# Mutating a nanobody against proteasome assembly chaperone 3

The target is proteasome assembly chaperone 3 from Ostreococcus, possibly a single domain of it: MFPPRSGACACEIASVHTEFLITEYTDRVLVVATQIGKLGTVYHLRRDVPGELSLQRADADALADDEGLARCETLIGRRDDATLDACARRIGEVLFARGLEKPIVCALGLRSGCGLEAKRAVASTAIERASELLGIAQ

The starting nanobody, numbered sequentially along its chain: QVQLVEYGGGSVQAGGYLRLSCVASGSISGINLMGWYRQAPGKERELVASILGSEYTYYADSVKGRFTISRDNAKNTVYLQMNSLKPEDTAVYYCAALVLGRGLSEYWGQGTQVTVSS

Co-folded model of the target and the binder:
Amino acid sequence: MFPPRSGACACEIASVHTEFLITEYTDRVLVVATQIGKLGTVYHLRRDVPGELSLQRADADALADDEGLARCETLIGRRDDATLDACARRIGEVLFARGLEKPIVCALGLRSGCGLEAKRAVASTAIERASELLGIAQ
Amino acid sequence: QVQLVEYGGGSVQAGGYLRLSCVASGSISGINLMGWYRQAPGKERELVASILGSEYTYYADSVKGRFTISRDNAKNTVYLQMNSLKPEDTAVYYCAALVLGRGLSEYWGQGTQVTVSS
Repeated sequence: MFPPRSGACACEIASVHTEFLITEYTDRVLVVATQIGKLGTVYHLRRDVPGELSLQRADADALADDEGLARCETLIGRRDDATLDACARRIGEVLFARGLEKPIVCALGLRSGCGLEAKRAVASTAIERASELLGIAQ
Repeated sequence: QVQLVEYGGGSVQAGGYLRLSCVASGSISGINLMGWYRQAPGKERELVASILGSEYTYYADSVKGRFTISRDNAKNTVYLQMNSLKPEDTAVYYCAALVLGRGLSEYWGQGTQVTVSS
């Protein structure tokens, strides 16, 4: 069988053909959503490193940790598209909240006319398809 | 309908190098995930490296820093540059593609032998 485990779907979002690929590697998950047949911007999403929640939490790093937030870093592509960044971050935040421990590589190749509501639909679809493949839900 | 054919296998001394190529015939359009897998005798097939589109690459820990996957879309070819080869790299190497569309289509090559002598 083809490792890693993969799933794909296609649908229309705001009347635009949109394709999704979810792939689970040993140490990360790949999430692709594309309307343009290209990867577009590629993000690295990881859980924020939680601080220790013992006496040390009251100590050094408690104020610096914002636990549960996804950290989002652009690996490839533009770094000046705030709504696309938010789309990627939303995907990470929900999947991490649902229990995903692995970091995510998220590629979003959306057309230039893709508005905020369409991006929200892209994120929702990616989240649900990834959750199904990974066997996670909350 | 995609056919994948691997080239470039052979025998080499430890510390040497080889370059594998995988030529795809047939129609591959849109996003696809292509990769190299290897299988040593008596072992399960394992992922060595993959490339998504022409931009994102992934490597197994055992080959990071030594192997490089790359792609030439004009030639419909994916390459694996293998440097600093070790006897442990001895295996049959397979090219594979996952092609997006309605569902996933999975294609495999026939394999090419790589043998690394001490």

Every structure and binding effect described here is predicted by computer, not measured in a lab.

1. The predicted outcome of I31H with L52V is a loss of binding. In the starting design, which is our first baseline, Ile31 of CDR1 rests against the target's Thr34, Gly37, Lys38 and Leu39, while Leu52 of CDR2 meets the target's Leu30 and Leu39. The mutant cannot be placed reliably on the target. A more polar ring and a shorter side chain may both weaken the packing around Leu39, but their effects can't be separated.

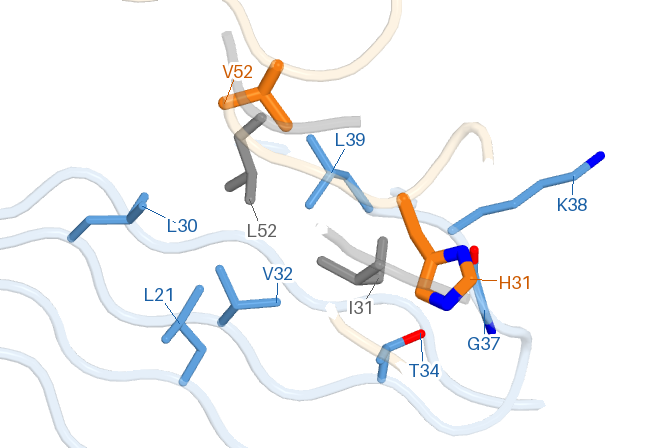
I31H and L52V near the target's Leu30, Thr34 and Leu39, with old side chains in gray, new ones in orange and target residues in blue. Throughout, dashed lines are the polar contacts of just the one model drawn; the description keeps to bonds found in a majority of the models.

2. The expected effect of G103H on affinity is beneficial. Gly103 in CDR3 only grazes the target's Ala8, and the histidine finds no lasting partner, although the binder's framework residue Tyr37 gains contact with the target's Pro4. These contacts hardly explain the gain, which might come from replacing a flexible glycine in the loop. This mutant becomes the baseline.

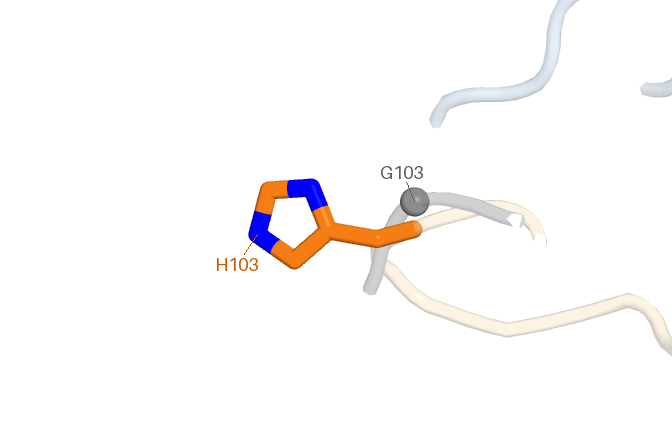
G103H, with no target residue close enough to be drawn.

3. The E55T mutant's engagement with the target likely remains steady. Glu55 in CDR2 leans on the target's Leu39, whereas threonine just brushes Leu39 and Ile76. Neither the negative charge nor the extra reach seems essential here, and the baseline keeps Glu55.

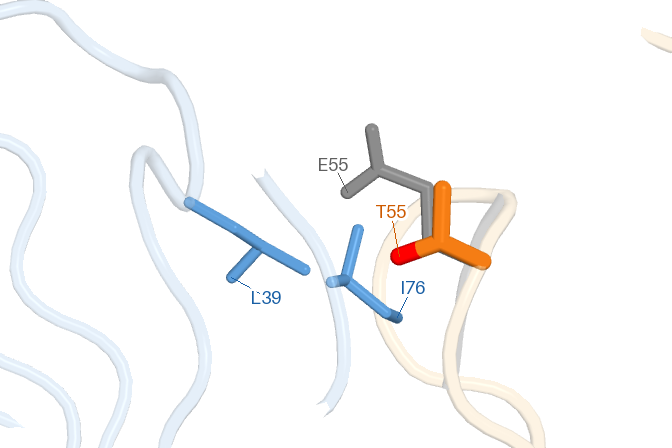
E55T beside the target's Leu39 and Ile76.

4. Carrying I31A and R102K, the binder is predicted to bind far worse than the baseline. Alanine removes most of the side chain that covered the target's Thr34 and Gly37 to Leu39. In CDR3, lysine keeps the charge of Arg102, which lay lightly against the target's Ala8, Cys9 and Ala10. No dependable binding pose emerges. Lost packing at position 31 is a plausible cause, though the lysine could contribute too.

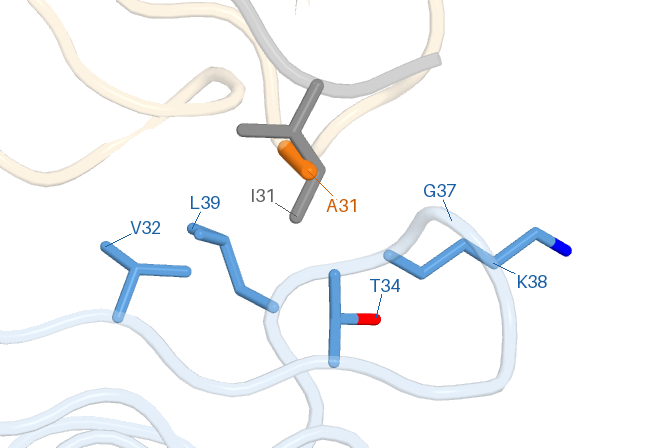
I31A with the target's Val32, Thr34, Gly37, Lys38 and Leu39.

5. L33D with L52E is a large predicted loss for binding. Leu33 in CDR1 sat at the edge of the target's Thr23 and Tyr25, and Leu52 lay against its Leu30 and Leu39. The mutant has no convincing placement. Carboxylates are costly to strip of water, so putting them against this largely hydrophobic surface probably hurts, whichever mutation matters more.

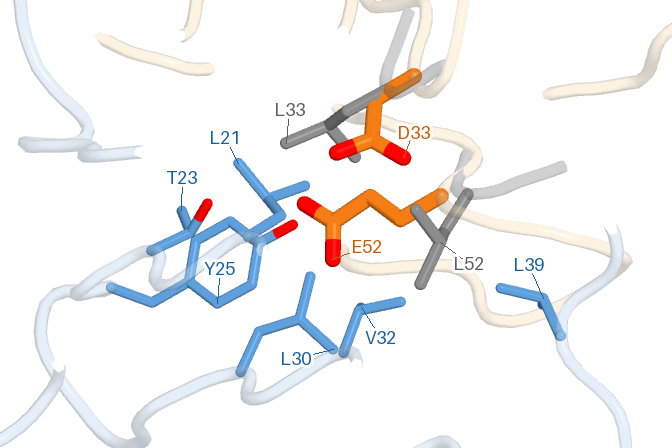
L33D and L52E laid onto the earlier design's pose, near the target's Thr23, Tyr25, Leu30 and Leu39.

6. The computed outcome of G30L is a loss of binding. Gly30 in CDR1 makes only glancing contact with the target's Gly37, and with leucine there the pose becomes uncertain. The larger side chain may lack room, or the loop may need a backbone shape that glycine adopts more easily.

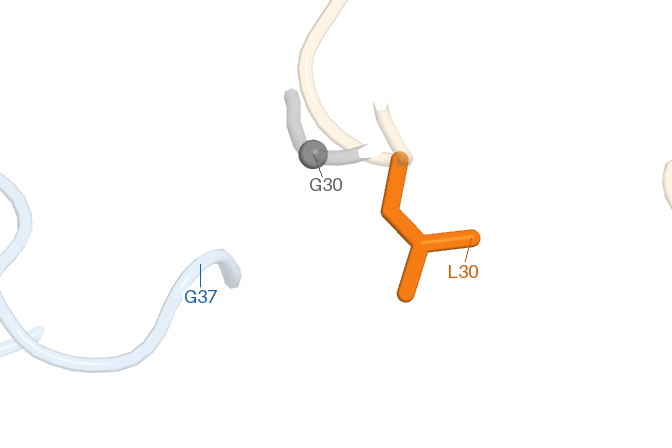
G30L next to the target's Gly37.

7. The expected effect of Y58R on affinity is strongly detrimental. Tyr58 in CDR2 lies against the target's Tyr25, Asp27 and Arg28 and hydrogen-bonds to Asp27. Arginine could in principle pair with that aspartate, but the mutant settles into no reliable pose. Losing the aromatic ring and bringing positive charge near the target's Arg28 are both possible reasons.

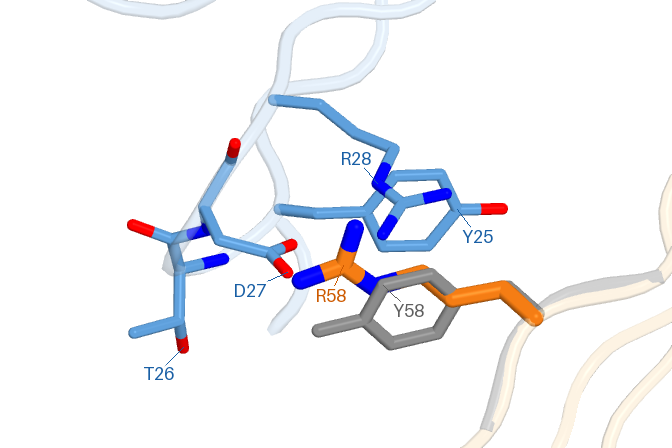
Y58R laid onto the earlier design's pose, beside the target's Tyr25, Thr26, Asp27 and Arg28.

8. With S50D and Y56L, both in CDR2, engagement with the target likely intensifies. Asp50 keeps the hydrogen bond that serine made to the target's Tyr25 and also presses against that residue. Leu56 gives up tyrosine's hydrogen bond to the target's Arg28, but extends its hydrophobic contact from Val105 to Leu39 and Val42.

The neighbors adjust as well. The binder's Thr57 forms a backbone hydrogen bond with Arg28, Glu55 reaches the target's Ile76, and Tyr58 moves its hydrogen bond from Asp27 to Thr26. Tyr58 also leaves Arg28, and the binder's Tyr37 leaves the target's Pro3. The loop seems better seated overall, and both mutations enter the baseline with the credit shared.

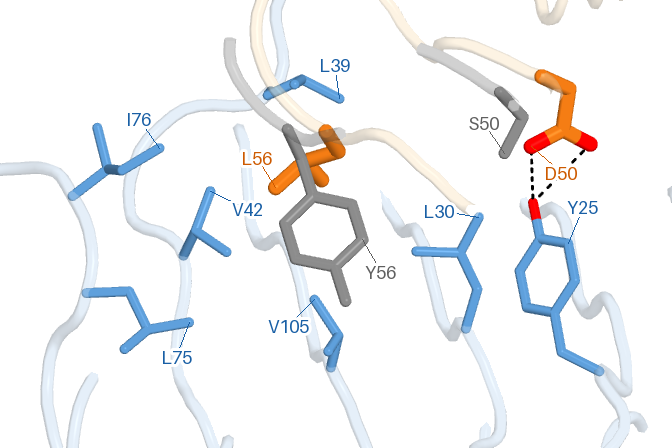
S50D and Y56L with the target's Tyr25, Leu39, Val42 and Val105.

9. Carrying L98S, the binder is modelled to bind better than the baseline. Leu98 in CDR3 scarcely reaches the target's Ser6, and serine holds no persistent contact. Nearby, however, the binder's Leu100 gains the target's Phe20 and Leu104 gains its Leu21, while Ile31 slips off Thr34. A smaller residue may let CDR3 settle closer to the target's strand. Ser98 is carried forward.

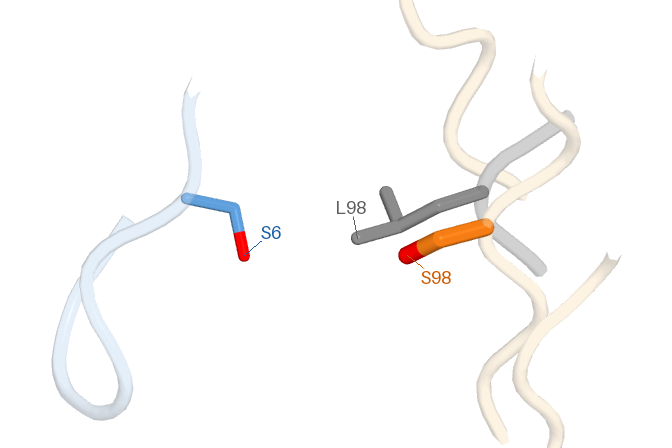
L98S near the target's Ser6.

10. L33I with S54E is a predicted gain for binding. Ile33 keeps leucine's light touch on the target's Thr23 and Tyr25 and extends it to Leu21 and Leu30. Position 54 in CDR2 has no stable partner before or after. The binder's Leu56 picks up the target's Ile76, while its Glu44 loses Phe2 and its Leu104 loses Ala8. Isoleucine may fit this surface better, but nothing isolates it, and both mutations join the baseline.

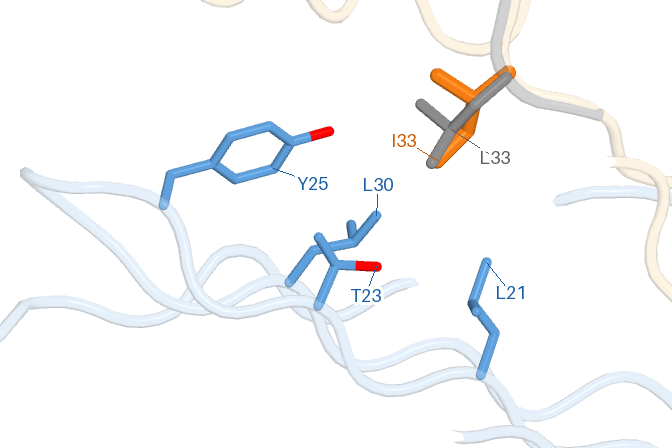
L33I with the target's Leu21, Thr23, Tyr25 and Leu30.

11. The predicted outcome of H103S is no real change in binding. Both residues merely skim the target's Ala8, and the binder's Leu56 loses Ile76 at no apparent cost. This suggests that the earlier gain at position 103 owed more to replacing glycine than to the histidine ring. His103 stays.

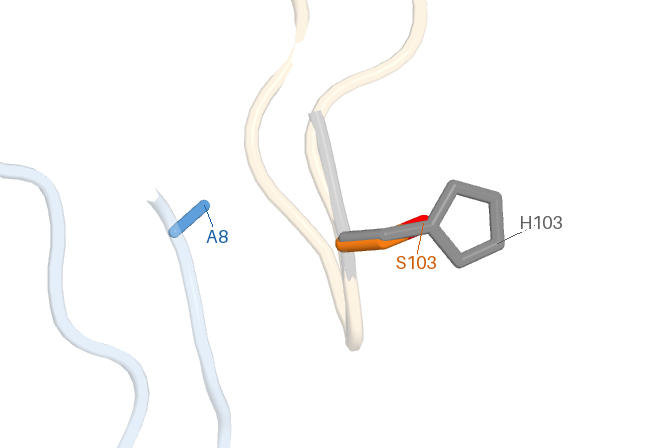
H103S beside the target's Ala8.

12. The expected effect of L100K with R102L on affinity is strongly detrimental. In the baseline, these CDR3 residues span neighboring target strands, with Leu100 on Glu19, Phe20 and Leu21, and Arg102 on Ala10 and His17. Lys100 shifts to Ala8 and Cys9, and Leu102 finds no firm hold. The binder's Leu104 regains Ala8, but Leu56 loses Ile76 and Asp61 comes near the target's like-charged Asp27. Swapping the hydrophobic and charged positions appears to unseat the loop.

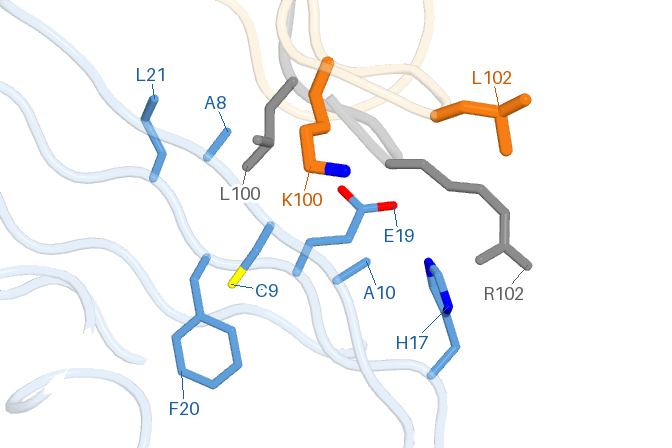
L100K and R102L among the target's Ala8, Cys9, Ala10, His17, Glu19, Phe20 and Leu21.

13. With D50S and L56Y, which restore the starting residues, engagement likely fades sharply. Ser50 now makes only faint contact with the target's Tyr25, without the hydrogen bond. Tyr56 still covers the target's Val42, Ile76 and Val105 and adds Leu75, while the binder's Tyr58 loses Asp27 and its Arg102 loses Ala10. Since position 56 stays well packed, the lost bond is a tempting explanation, but again the two positions change together.

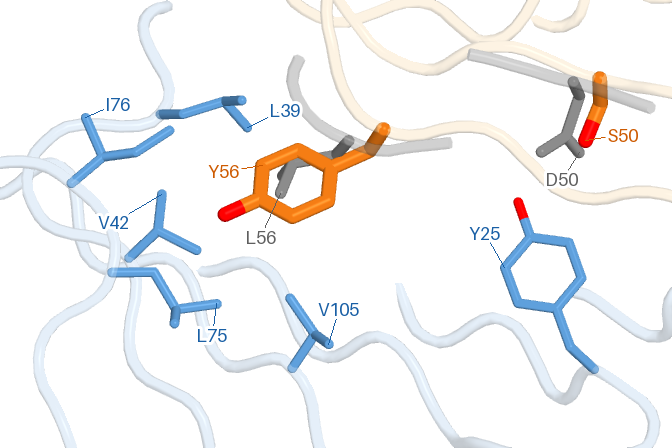
D50S and L56Y with the target's Tyr25, Val42, Leu75, Ile76 and Val105.

14. Carrying D50F, the binder is predicted to bind far worse than the baseline. Phenylalanine cannot replace Asp50's hydrogen bond to the target's Tyr25, and no trustworthy pose is found. The site seems to need a compact polar group, and an aromatic ring may simply crowd it.

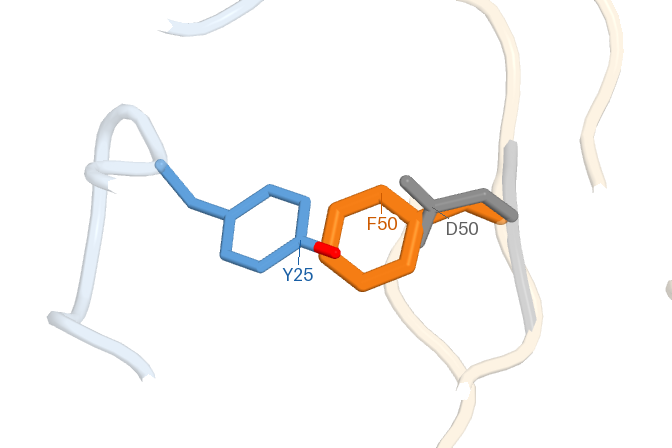
D50F laid onto the earlier design's pose, beside the target's Tyr25.

15. G101I is a large predicted loss for binding. Gly101 in CDR3 passes lightly over the target's Cys9, Ala10 and Glu19, whereas isoleucine makes no sustained contact. Its neighbors suffer too: Leu100 loses the target's Phe20 and Leu21, and Arg102 loses Ala10. A bulky, branched residue probably distorts the turn that positions them.

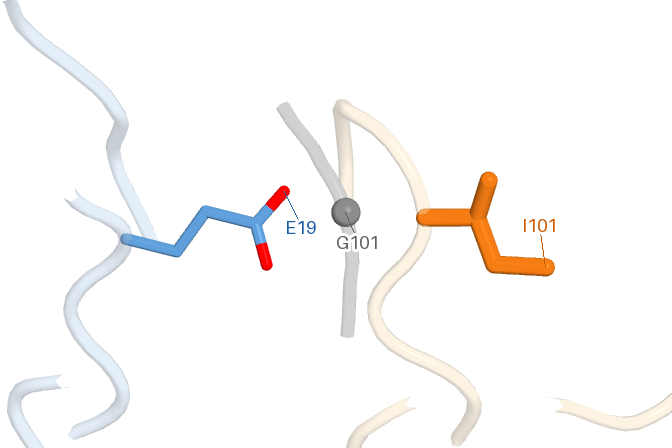
G101I near the target's Glu19.

16. The computed outcome of Y58K is a loss of binding. Lysine keeps contact with the target's Tyr25, reaches Arg28 and forms a salt bridge with Asp27, but drops tyrosine's hydrogen bond to Thr26. Meanwhile the binder's Lys64 loses its own salt bridge to Asp27, and Leu47 leaves the target's Pro4. The new ion pair thus seems only to replace an existing one. As with arginine, positive charge appears a poor substitute for the tyrosine.

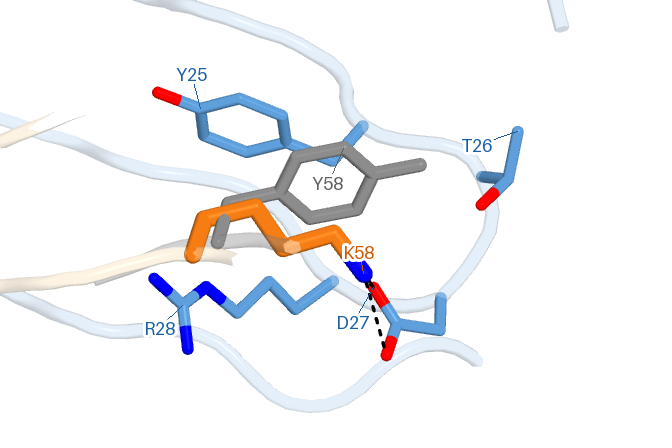
Y58K with the target's Tyr25, Thr26, Asp27 and Arg28.

The best design overall is mutant 10, which carries L33I, S50D, S54E, Y56L, L98S and G103H. It is predicted to bind far better than the starting nanobody, with a confidently modelled interface.

Its sequence: QVQLVEYGGGSVQAGGYLRLSCVASGSISGINIMGWYRQAPGKERELVADILGEELTYYADSVKGRFTISRDNAKNTVYLQMNSLKPEDTAVYYCAASVLGRHLSEYWGQGTQVTVSS

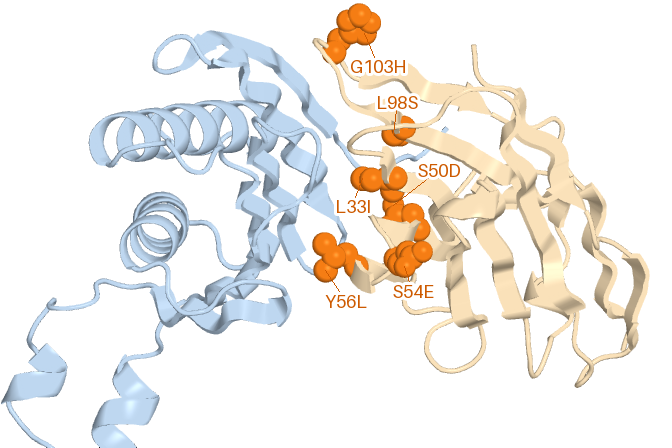
The whole final complex, with the target in pale blue, the binder in pale orange and the side chains that differ from the start as orange spheres.

So what does this target want? Around its Tyr25 to Arg28, the predictions favor a compact hydrogen-bonding residue at binder position 50 and tyrosine at 58, supported by the backbone of Thr57 and by Lys64 pairing with Asp27. The target's Leu30, Leu39, Val42, Ile76 and Val105 appear to suit aliphatic side chains, supplied by the binder's Ile31, Leu52 and Leu56, with Ile33 at the margin. That evidence comes from paired mutations, as does the case for Asp50 over serine.

In CDR3, the predictions favor Leu100 and Leu104 against the target's Leu21, Arg102 against Ala10 and His17, and a small residue at 98. The framework's Tyr37, Arg45 and Leu47 cover the target's N-terminal end. Positions 55 and 103 tolerate some variation, though histidine at 103 fares better than glycine. The changes to avoid, by these predictions, are bulk at Gly30, Gly101 or position 50, positive charge in place of Tyr58, and charged or shortened side chains where Ile31, Leu52 and Leu100 meet the target.